Biochemist: The target is a GNAT family N-acetylglutamate synthase: MHIRATRSEDFPTLFDLRARTRENAMSVAELAARGITPDSAAEALHTGLVRGWLCEVDGQIVGFASGDRDGGEMLVLAVLPEYEGRGIGRALLAKVTAWPAECGHQRIWLSANPDSAVRAYGFYRHCGWVATGELVDGEEIMVYQPAG

The starting minibinder is: SPVFPPEEVRRFLALQEALLKMPLPEATEVLRELSEANLIGFLRFYVFFSRQLLRARRADAEGPRARALGRVFPAHQKVLRHRLKEMMGGGKPR

Here is the predicted structure of the unmutated complex.
């Protein structure tokens, strides 16, 4: 697998890909109806508001992640279902986690499904993330606290 | 420091002032319905400008605008960040 930084020209492909992931399976047509387009996402990247990483396997993009520059938040982590269980999510999460710390953020955080039966519950915990106990809109707020 | 065209600064200051004067539920609905073009510009403006005002507040140099902003900034930021999250492929729809 090969991890690289997302570029503005990747977004048409990423929009097709996100429609096929478990995390936010909304069609390109549904996104367009809401005014969410590859151009708007590319602009967010171009202005430096966000930074992203993606994973390629055999020349195919199979997963992606992004975080915001100023808030220290991991915004999305998604992997195609057929590529789950290969360490791709962990590798992408490491990139998205390391970048805010390099920008000087004291707190690196995300929101996640609190249901212990979903795959994400154990995944973030095994990657060094700890629930704060705060719930916002039905999701638990987690912070990165490796080593302890 | 980010550079903002003067006409964008005037437009975004006017929008921020309107949001500060309306009840919070109405303000959050306005933020939810921002066009994608206005969202990115306003997010950059809002983060930069609001931090300057809030930093002045911490230095005990508070004005009425800084106090008003401090009361609603977390709620405004939450909506704007959710919009950004949706744009990037995260978050629940709504």

Structural biologist: All structures and binding effects here are predictions, not measurements, and may be mistaken.

Biochemist: Should the binder mutant with Leu84Asp and Glu86Ala bind worse than the starting design, our reference?

Structural biologist: Yes, it is predicted to be far worse. Binder Leu84, in helix 4, rests against target Leu49, Val50 and Leu75, while the Glu86 backbone hydrogen-bonds to target Arg18. The mutant has no reliable pose. Putting a charge on that greasy patch is plausibly costly, though neither change is tested alone.

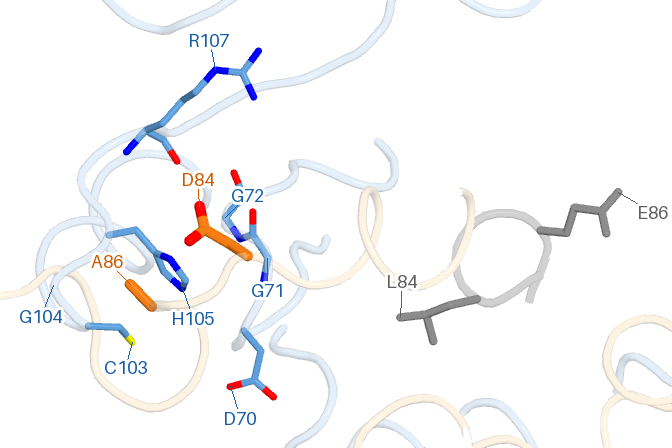
Leu84Asp and Glu86Ala are overlaid on the reference pose near target Asp70, Gly71 and His105, with old side chains gray, new ones orange and target residues blue. Throughout, dashed lines are the polar contacts of just the one model drawn; a bond that most other predictions lack is treated as absent in the text.

Biochemist: What is the expected outcome of Arg51Leu with Gly91Asn?

Structural biologist: Binding is likely much impaired. Binder Arg51, in helix 3, forms a salt bridge with target Asp70 and hydrogen-bonds to its backbone; loop residue Gly91 only grazes the target. Leucine cannot supply those polar bonds, but without a dependable model of the complex the cause stays open.

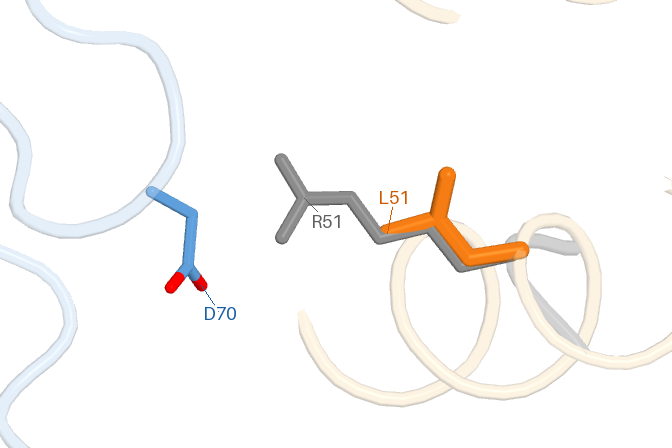
Arg51Leu is overlaid on the reference pose beside target Asp70.

Biochemist: Arg81Ile with Glu86Asp would impair recognition. True?

Structural biologist: True, severely so in the prediction. Binder Arg81, in helix 4, pairs with target Asp68 and Glu73, which isoleucine cannot do. Glu86 binds through its backbone, so I suspect the missing arginine, although the changes come together and the mutant's placement is uncertain.

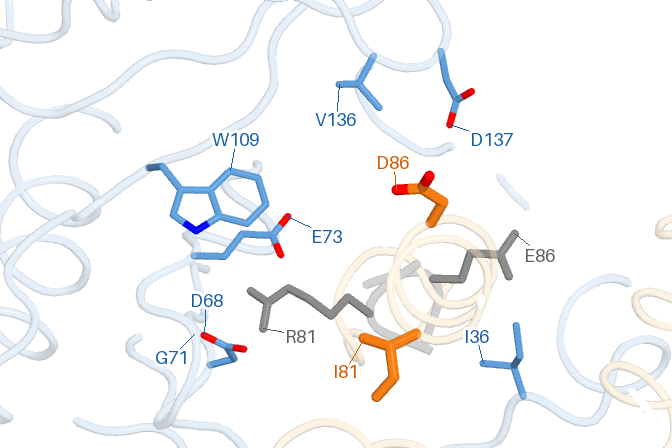
Arg81Ile and Glu86Asp are overlaid on the reference pose near target Ile36, Asp68 and Glu73.

Biochemist: Any binding penalty from Arg51Lys with Met88Arg?

Structural biologist: Yes, a large predicted penalty, with no convincing pose. Binder Met88, at the end of helix 4, sits among target Phe11, Ala41, Val50 and Leu75. That nonpolar pocket probably resists a charge. Lysine at 51 stays positive but may not reproduce arginine's bonds.

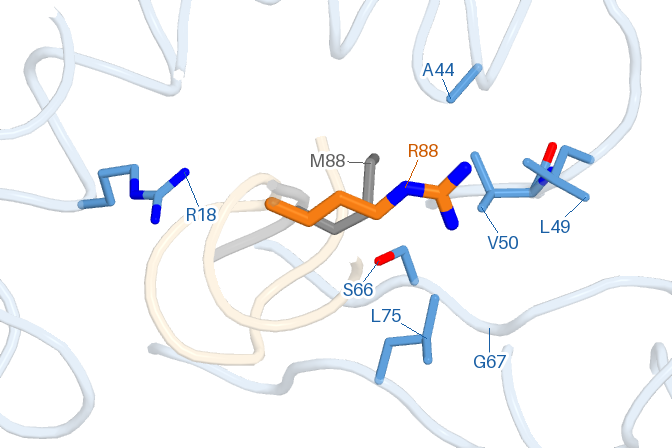
Met88Arg is overlaid on the reference pose near target Val50, Ser66 and Leu75.

Biochemist: Would Gly90Asp outcompete the reference?

Structural biologist: No, it is expected to lose. This binder loop position only skims the target either way. Binder Glu86 gains a salt bridge to target Arg34, while Pro93 leaves target Met26. The loop may need glycine's flexibility, but the contacts give no clear explanation.

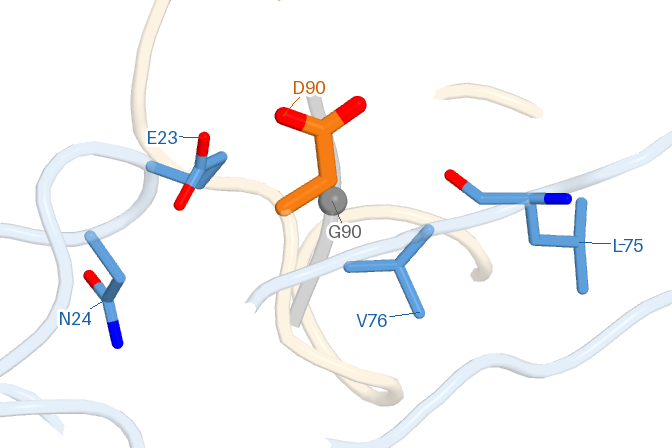
Gly90Asp is shown with target Glu23, Asn24, Leu75 and Val76.

Biochemist: Should Leu43Gln with Val47Ala bind worse than the reference?

Structural biologist: No, it is predicted to bind far better, and becomes the reference. In helix 3, Leu43 touches target Leu49. Gln43 keeps that contact, reaches target Glu43, and hydrogen-bonds to the backbone of target Ser40 and Ala44. Ala47 gives up valine's contact with target Asp70. The binder shifts, bringing its Leu39 against target Ile36 and Ser40. The new hydrogen bonds may drive the gain, but neither change is isolated.

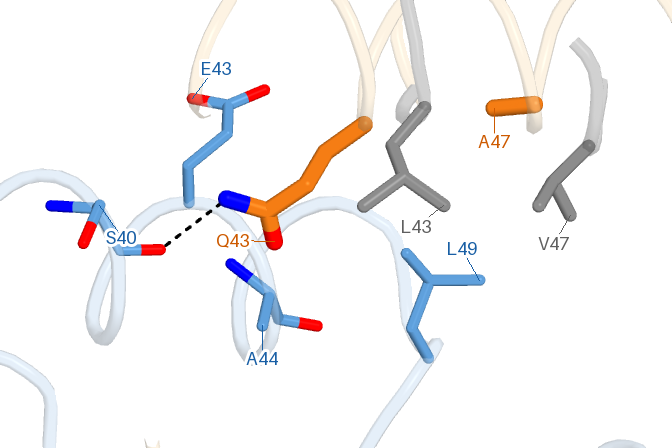
Leu43Gln and Val47Ala are shown near target Ser40, Ala44 and Leu49, with the old binder overlaid on the new pose.

Biochemist: What should we expect from Ile40Asn with Arg44His?

Structural biologist: Likely weaker binding. In helix 3, Ile40 lies against target Asp39, Ser40 and Glu43, and Arg44 forms a salt bridge with that glutamate. The replacements hydrogen-bond to target Asp39 and Glu43, which apparently does not repay the lost packing and charge pairing.

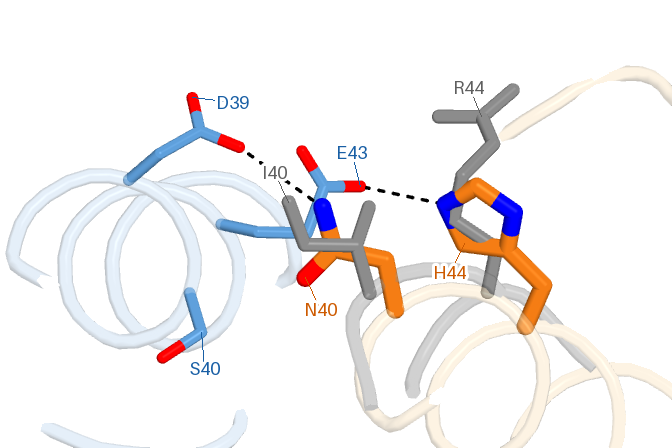
Ile40Asn and Arg44His are shown with target Asp39, Ser40 and Glu43.

Biochemist: Is it true that Glu36Asp with Met88Phe would impair recognition?

Structural biologist: True, predicted recognition falls sharply. Shortening Glu36, in helix 2, removes its salt bridge to target Arg34. Phe88 stays in the pocket, gaining target Ala41 and Ala44 but losing Leu75, and binder Leu39 loses its packing. A rigid ring may fit less well than flexible methionine, though either change could be responsible.

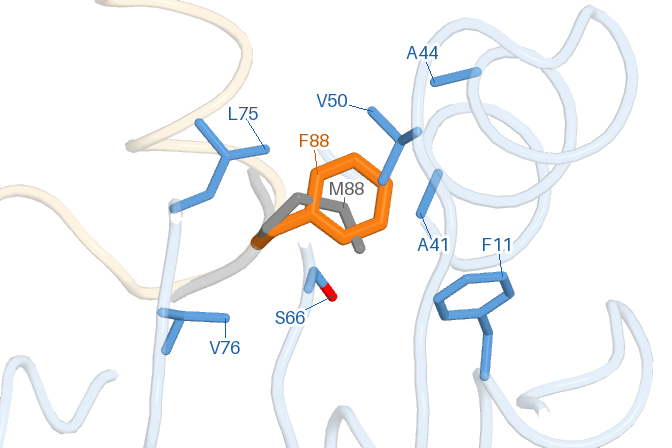
Met88Phe is shown with target Phe11, Ala41, Ala44, Val50 and Leu75.

Biochemist: Does Leu84Tyr carry a binding penalty?

Structural biologist: Yes, a large one is predicted. Tyr84 keeps leucine's contact with target Val50 and adds Ala44 and Leu75. However, binder Gln43 loses its hydrogen bond to target Ala44, Leu80 leaves target Leu49, and Glu86 loses its backbone bond to target Arg18. The bigger side chain seems to unsettle the surrounding interface.

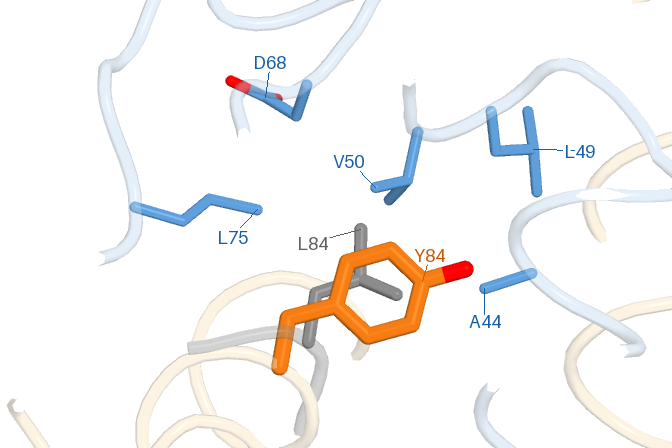
Leu84Tyr is shown with target Ala44, Val50 and Leu75.

Biochemist: Would Glu36Arg with Leu84Phe outcompete the reference?

Structural biologist: No, it is expected to lose badly. Arg36 forfeits the salt bridge to target Arg34. Phe84 touches more of the target, but the pose moves and binder Gln43 again loses its bond to target Ala44. This echoes tyrosine, suggesting a ring is too bulky, although the charge reversal may contribute.

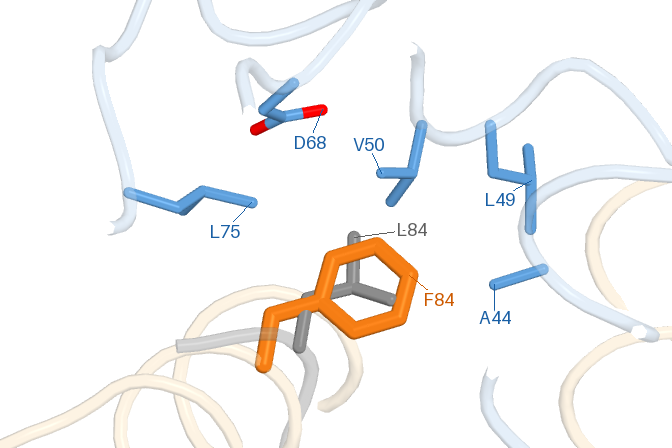
Leu84Phe is shown with target Ala44, Leu49, Val50 and Leu75.

Biochemist: Should Leu80Ser with Lys85Trp bind worse?

Structural biologist: Yes, far worse by prediction, with no trustworthy pose. In helix 4, Leu80 covers target Leu49, while Lys85 pairs with target Glu73 and hydrogen-bonds to target Ser111 and the Leu75 backbone. Serine offers little nonpolar surface and tryptophan no charge, so both could hurt.

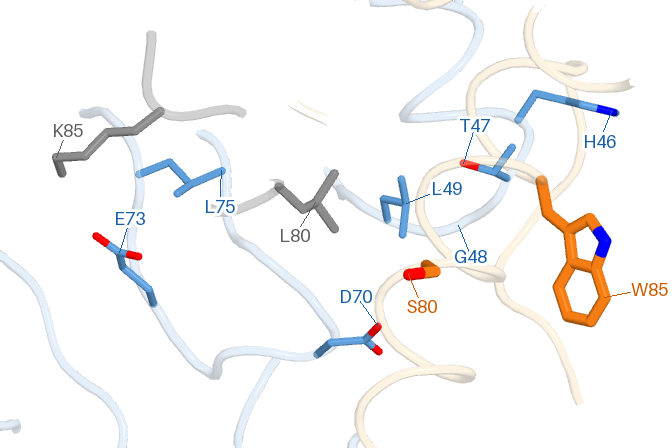
Leu80Ser and Lys85Trp are overlaid on the reference pose near target Leu49, Glu73 and Leu75.

Biochemist: Give me the expected outcome of Leu80Phe with Met87Arg.

Structural biologist: Binding is likely greatly impaired. Binder Met87, in helix 4, nestles against target Ile36, Ser40 and Ala41. Arginine would bring charge there, and phenylalanine adds bulk beside target Leu49. The mutant cannot be placed reliably, so both explanations are tentative.

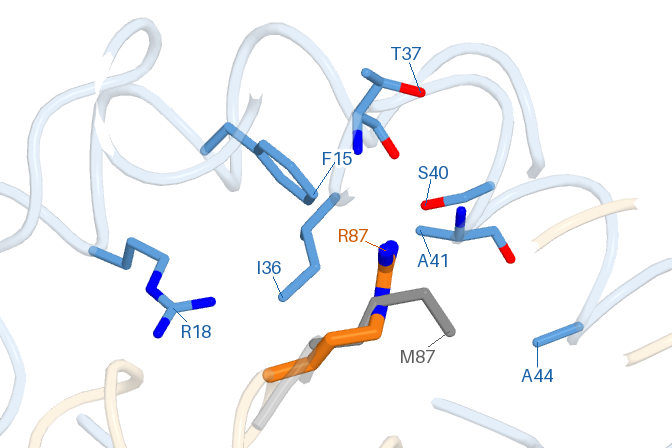
Met87Arg is overlaid on the reference pose near target Ile36, Ser40 and Ala41.

Biochemist: Arg44Lys with Gly89Asn would impair recognition. True?

Structural biologist: Not true; predicted recognition stays about the same, and the reference stands. Lys44 still touches target Glu43 but lacks the salt bridge. In the loop, Asn89 trades glycine's backbone bond to target Asn24 for hydrogen bonds to target Arg22 and the Leu75 backbone. Gains and losses may cancel.

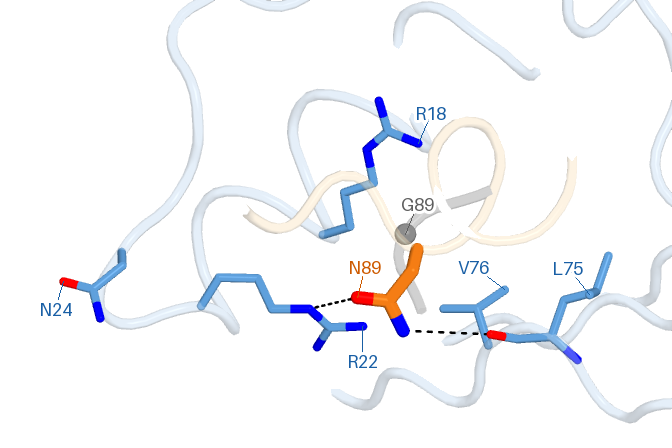
Gly89Asn is shown with target Arg22, Asn24 and Leu75.

Biochemist: Any penalty from Gln77Arg?

Structural biologist: None; it is a predicted bonus, and this mutant becomes the reference. Gln77, in helix 4, has no lasting contact with the target, whereas the longer, positive arginine forms a salt bridge with target Asp68. As this is the only change, that pairing is the likely reason.

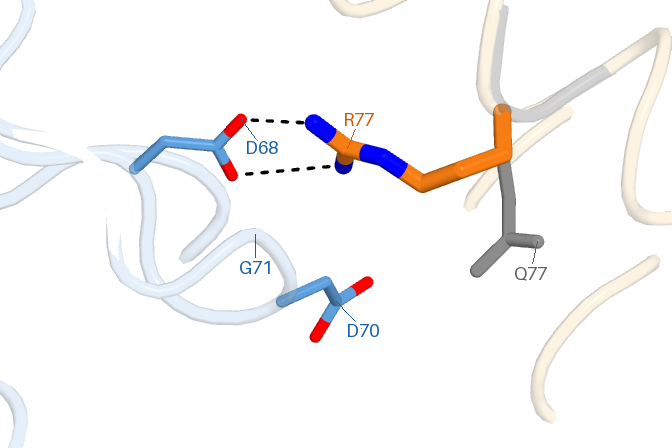
Gln77Arg is shown with target Asp68, Asp70 and Gly71.

Biochemist: Would Ile40His outcompete that reference?

Structural biologist: No, it is expected to lose heavily, and no clear pose emerges. Binder Ile40 fits against target Asp39, Ser40 and Glu43. A flat, polar ring may be a poor substitute for its branched hydrocarbon, consistent with the earlier mutant carrying asparagine here.

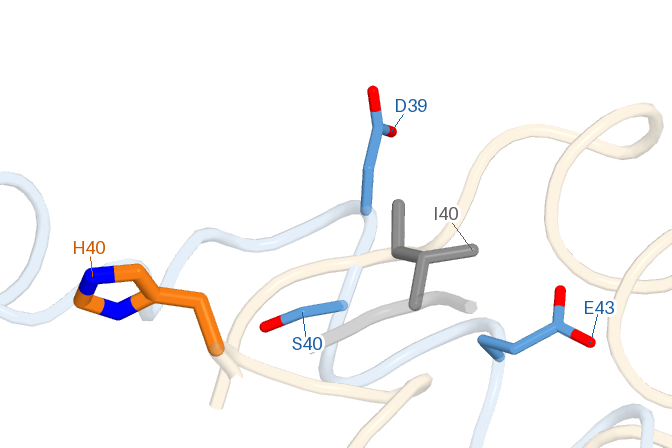
Ile40His is overlaid on the reference pose beside target Asp39, Ser40 and Glu43.

Biochemist: Should Tyr46His with Arg77Lys bind worse than the reference?

Structural biologist: Yes, predicted binding is far worse. Tyr46, in helix 3, leans on target Leu49 and hydrogen-bonds to target Asp70; histidine hardly reaches either. Lys77 loses the bridge to target Asp68 despite keeping its charge. Both replacements may simply be too short.

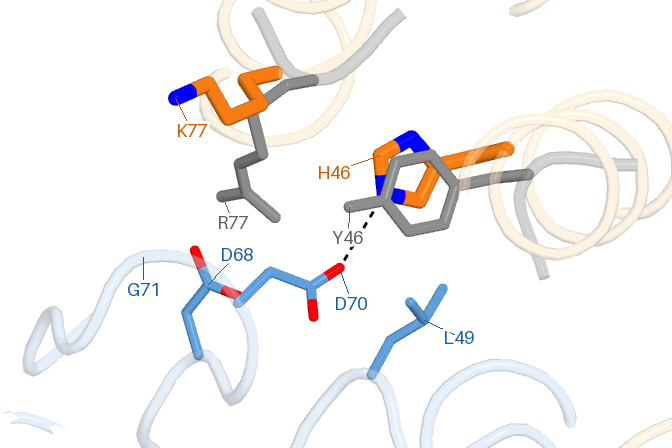
Tyr46His and Arg77Lys are shown with target Leu49, Asp68 and Asp70.

Biochemist: What is the expected result of Ala47Val with Ser50Lys?

Structural biologist: Binding is likely improved, and both changes enter the reference. In helix 3, restoring Val47 keeps alanine's contact with target Thr47 and adds target Leu49. Ser50 only brushes target Asp70, while Lys50 forms a salt bridge with it. Packing and charge pairing may both help, but their shares are unknown.

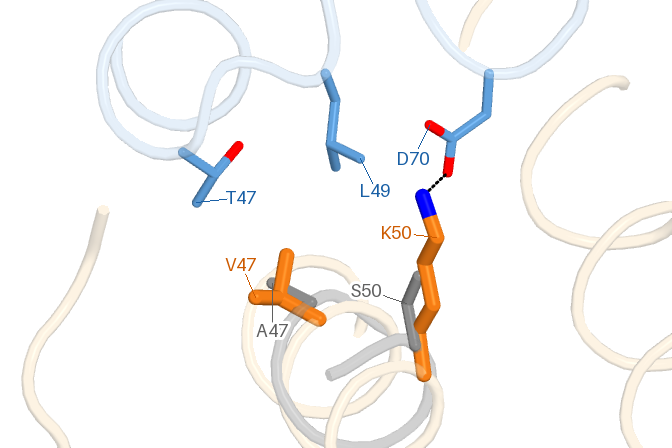
Ala47Val and Ser50Lys are shown with target Thr47, Leu49 and Asp70.

Biochemist: Ile40Lys with Gln43His would impair recognition. Is that so?

Structural biologist: Yes, the predicted loss is large, with no credible pose. Lysine replaces isoleucine's compact shape with a flexible, charged chain, and histidine may miss glutamine's bonds to the backbone of target Ser40 and Ala44. Any attraction to target Asp39 and Glu43 seems insufficient to compensate.

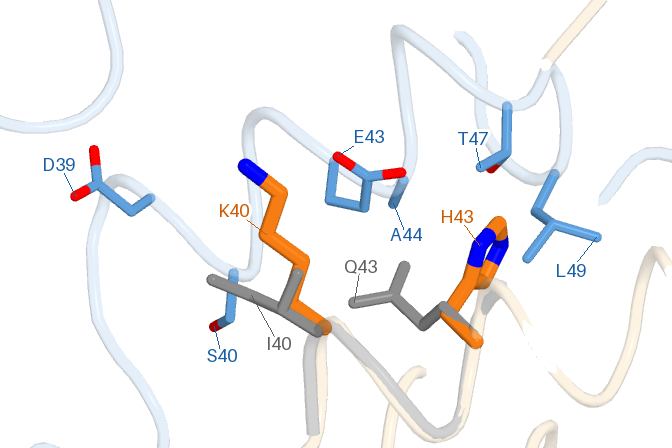
Ile40Lys and Gln43His are overlaid on the reference pose near target Asp39, Ser40, Glu43 and Ala44.

Biochemist: Which design is best overall?

Structural biologist: The one carrying Leu43Gln, Ser50Lys and Gln77Arg, with position 47 back to valine. It is predicted to bind far better than the start: SPVFPPEEVRRFLALQEALLKMPLPEATEVLRELSEANLIGFQRFYVFFKRQLLRARRADAEGPRARALGRVFPAHRKVLRHRLKEMMGGGKPR

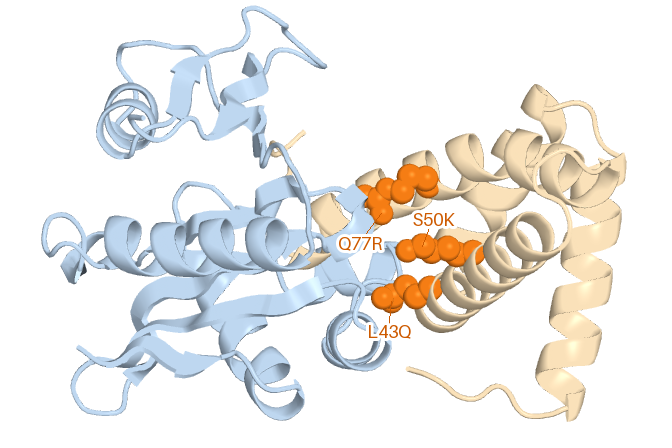
The final complex shows the target in pale blue and the binder in pale orange, with side chains that differ from the start as orange spheres.

Biochemist: What does this target want from a binder?

Structural biologist: The predictions favor an interface carried by binder helices 3 and 4, with nonpolar, nonaromatic side chains at Ile40, Val47, Leu80, Leu84, Met87 and Met88. They favor Gln43 for hydrogen bonds to the target's backbone, and Tyr46 to span target Leu49 and Asp70. They also favor positive side chains that reach the target's acids: binder Arg44 to Glu43, Lys50 to Asp70, Arg77 to Asp68, and Arg81 and Lys85 to Glu73.

They argue against rings at binder position 84, polar replacements at 40 and aspartate at 90. With less certainty, since the evidence comes from paired changes, they also disfavor charge at 84, 87 or 88, and shortening side chains that just reach a polar partner.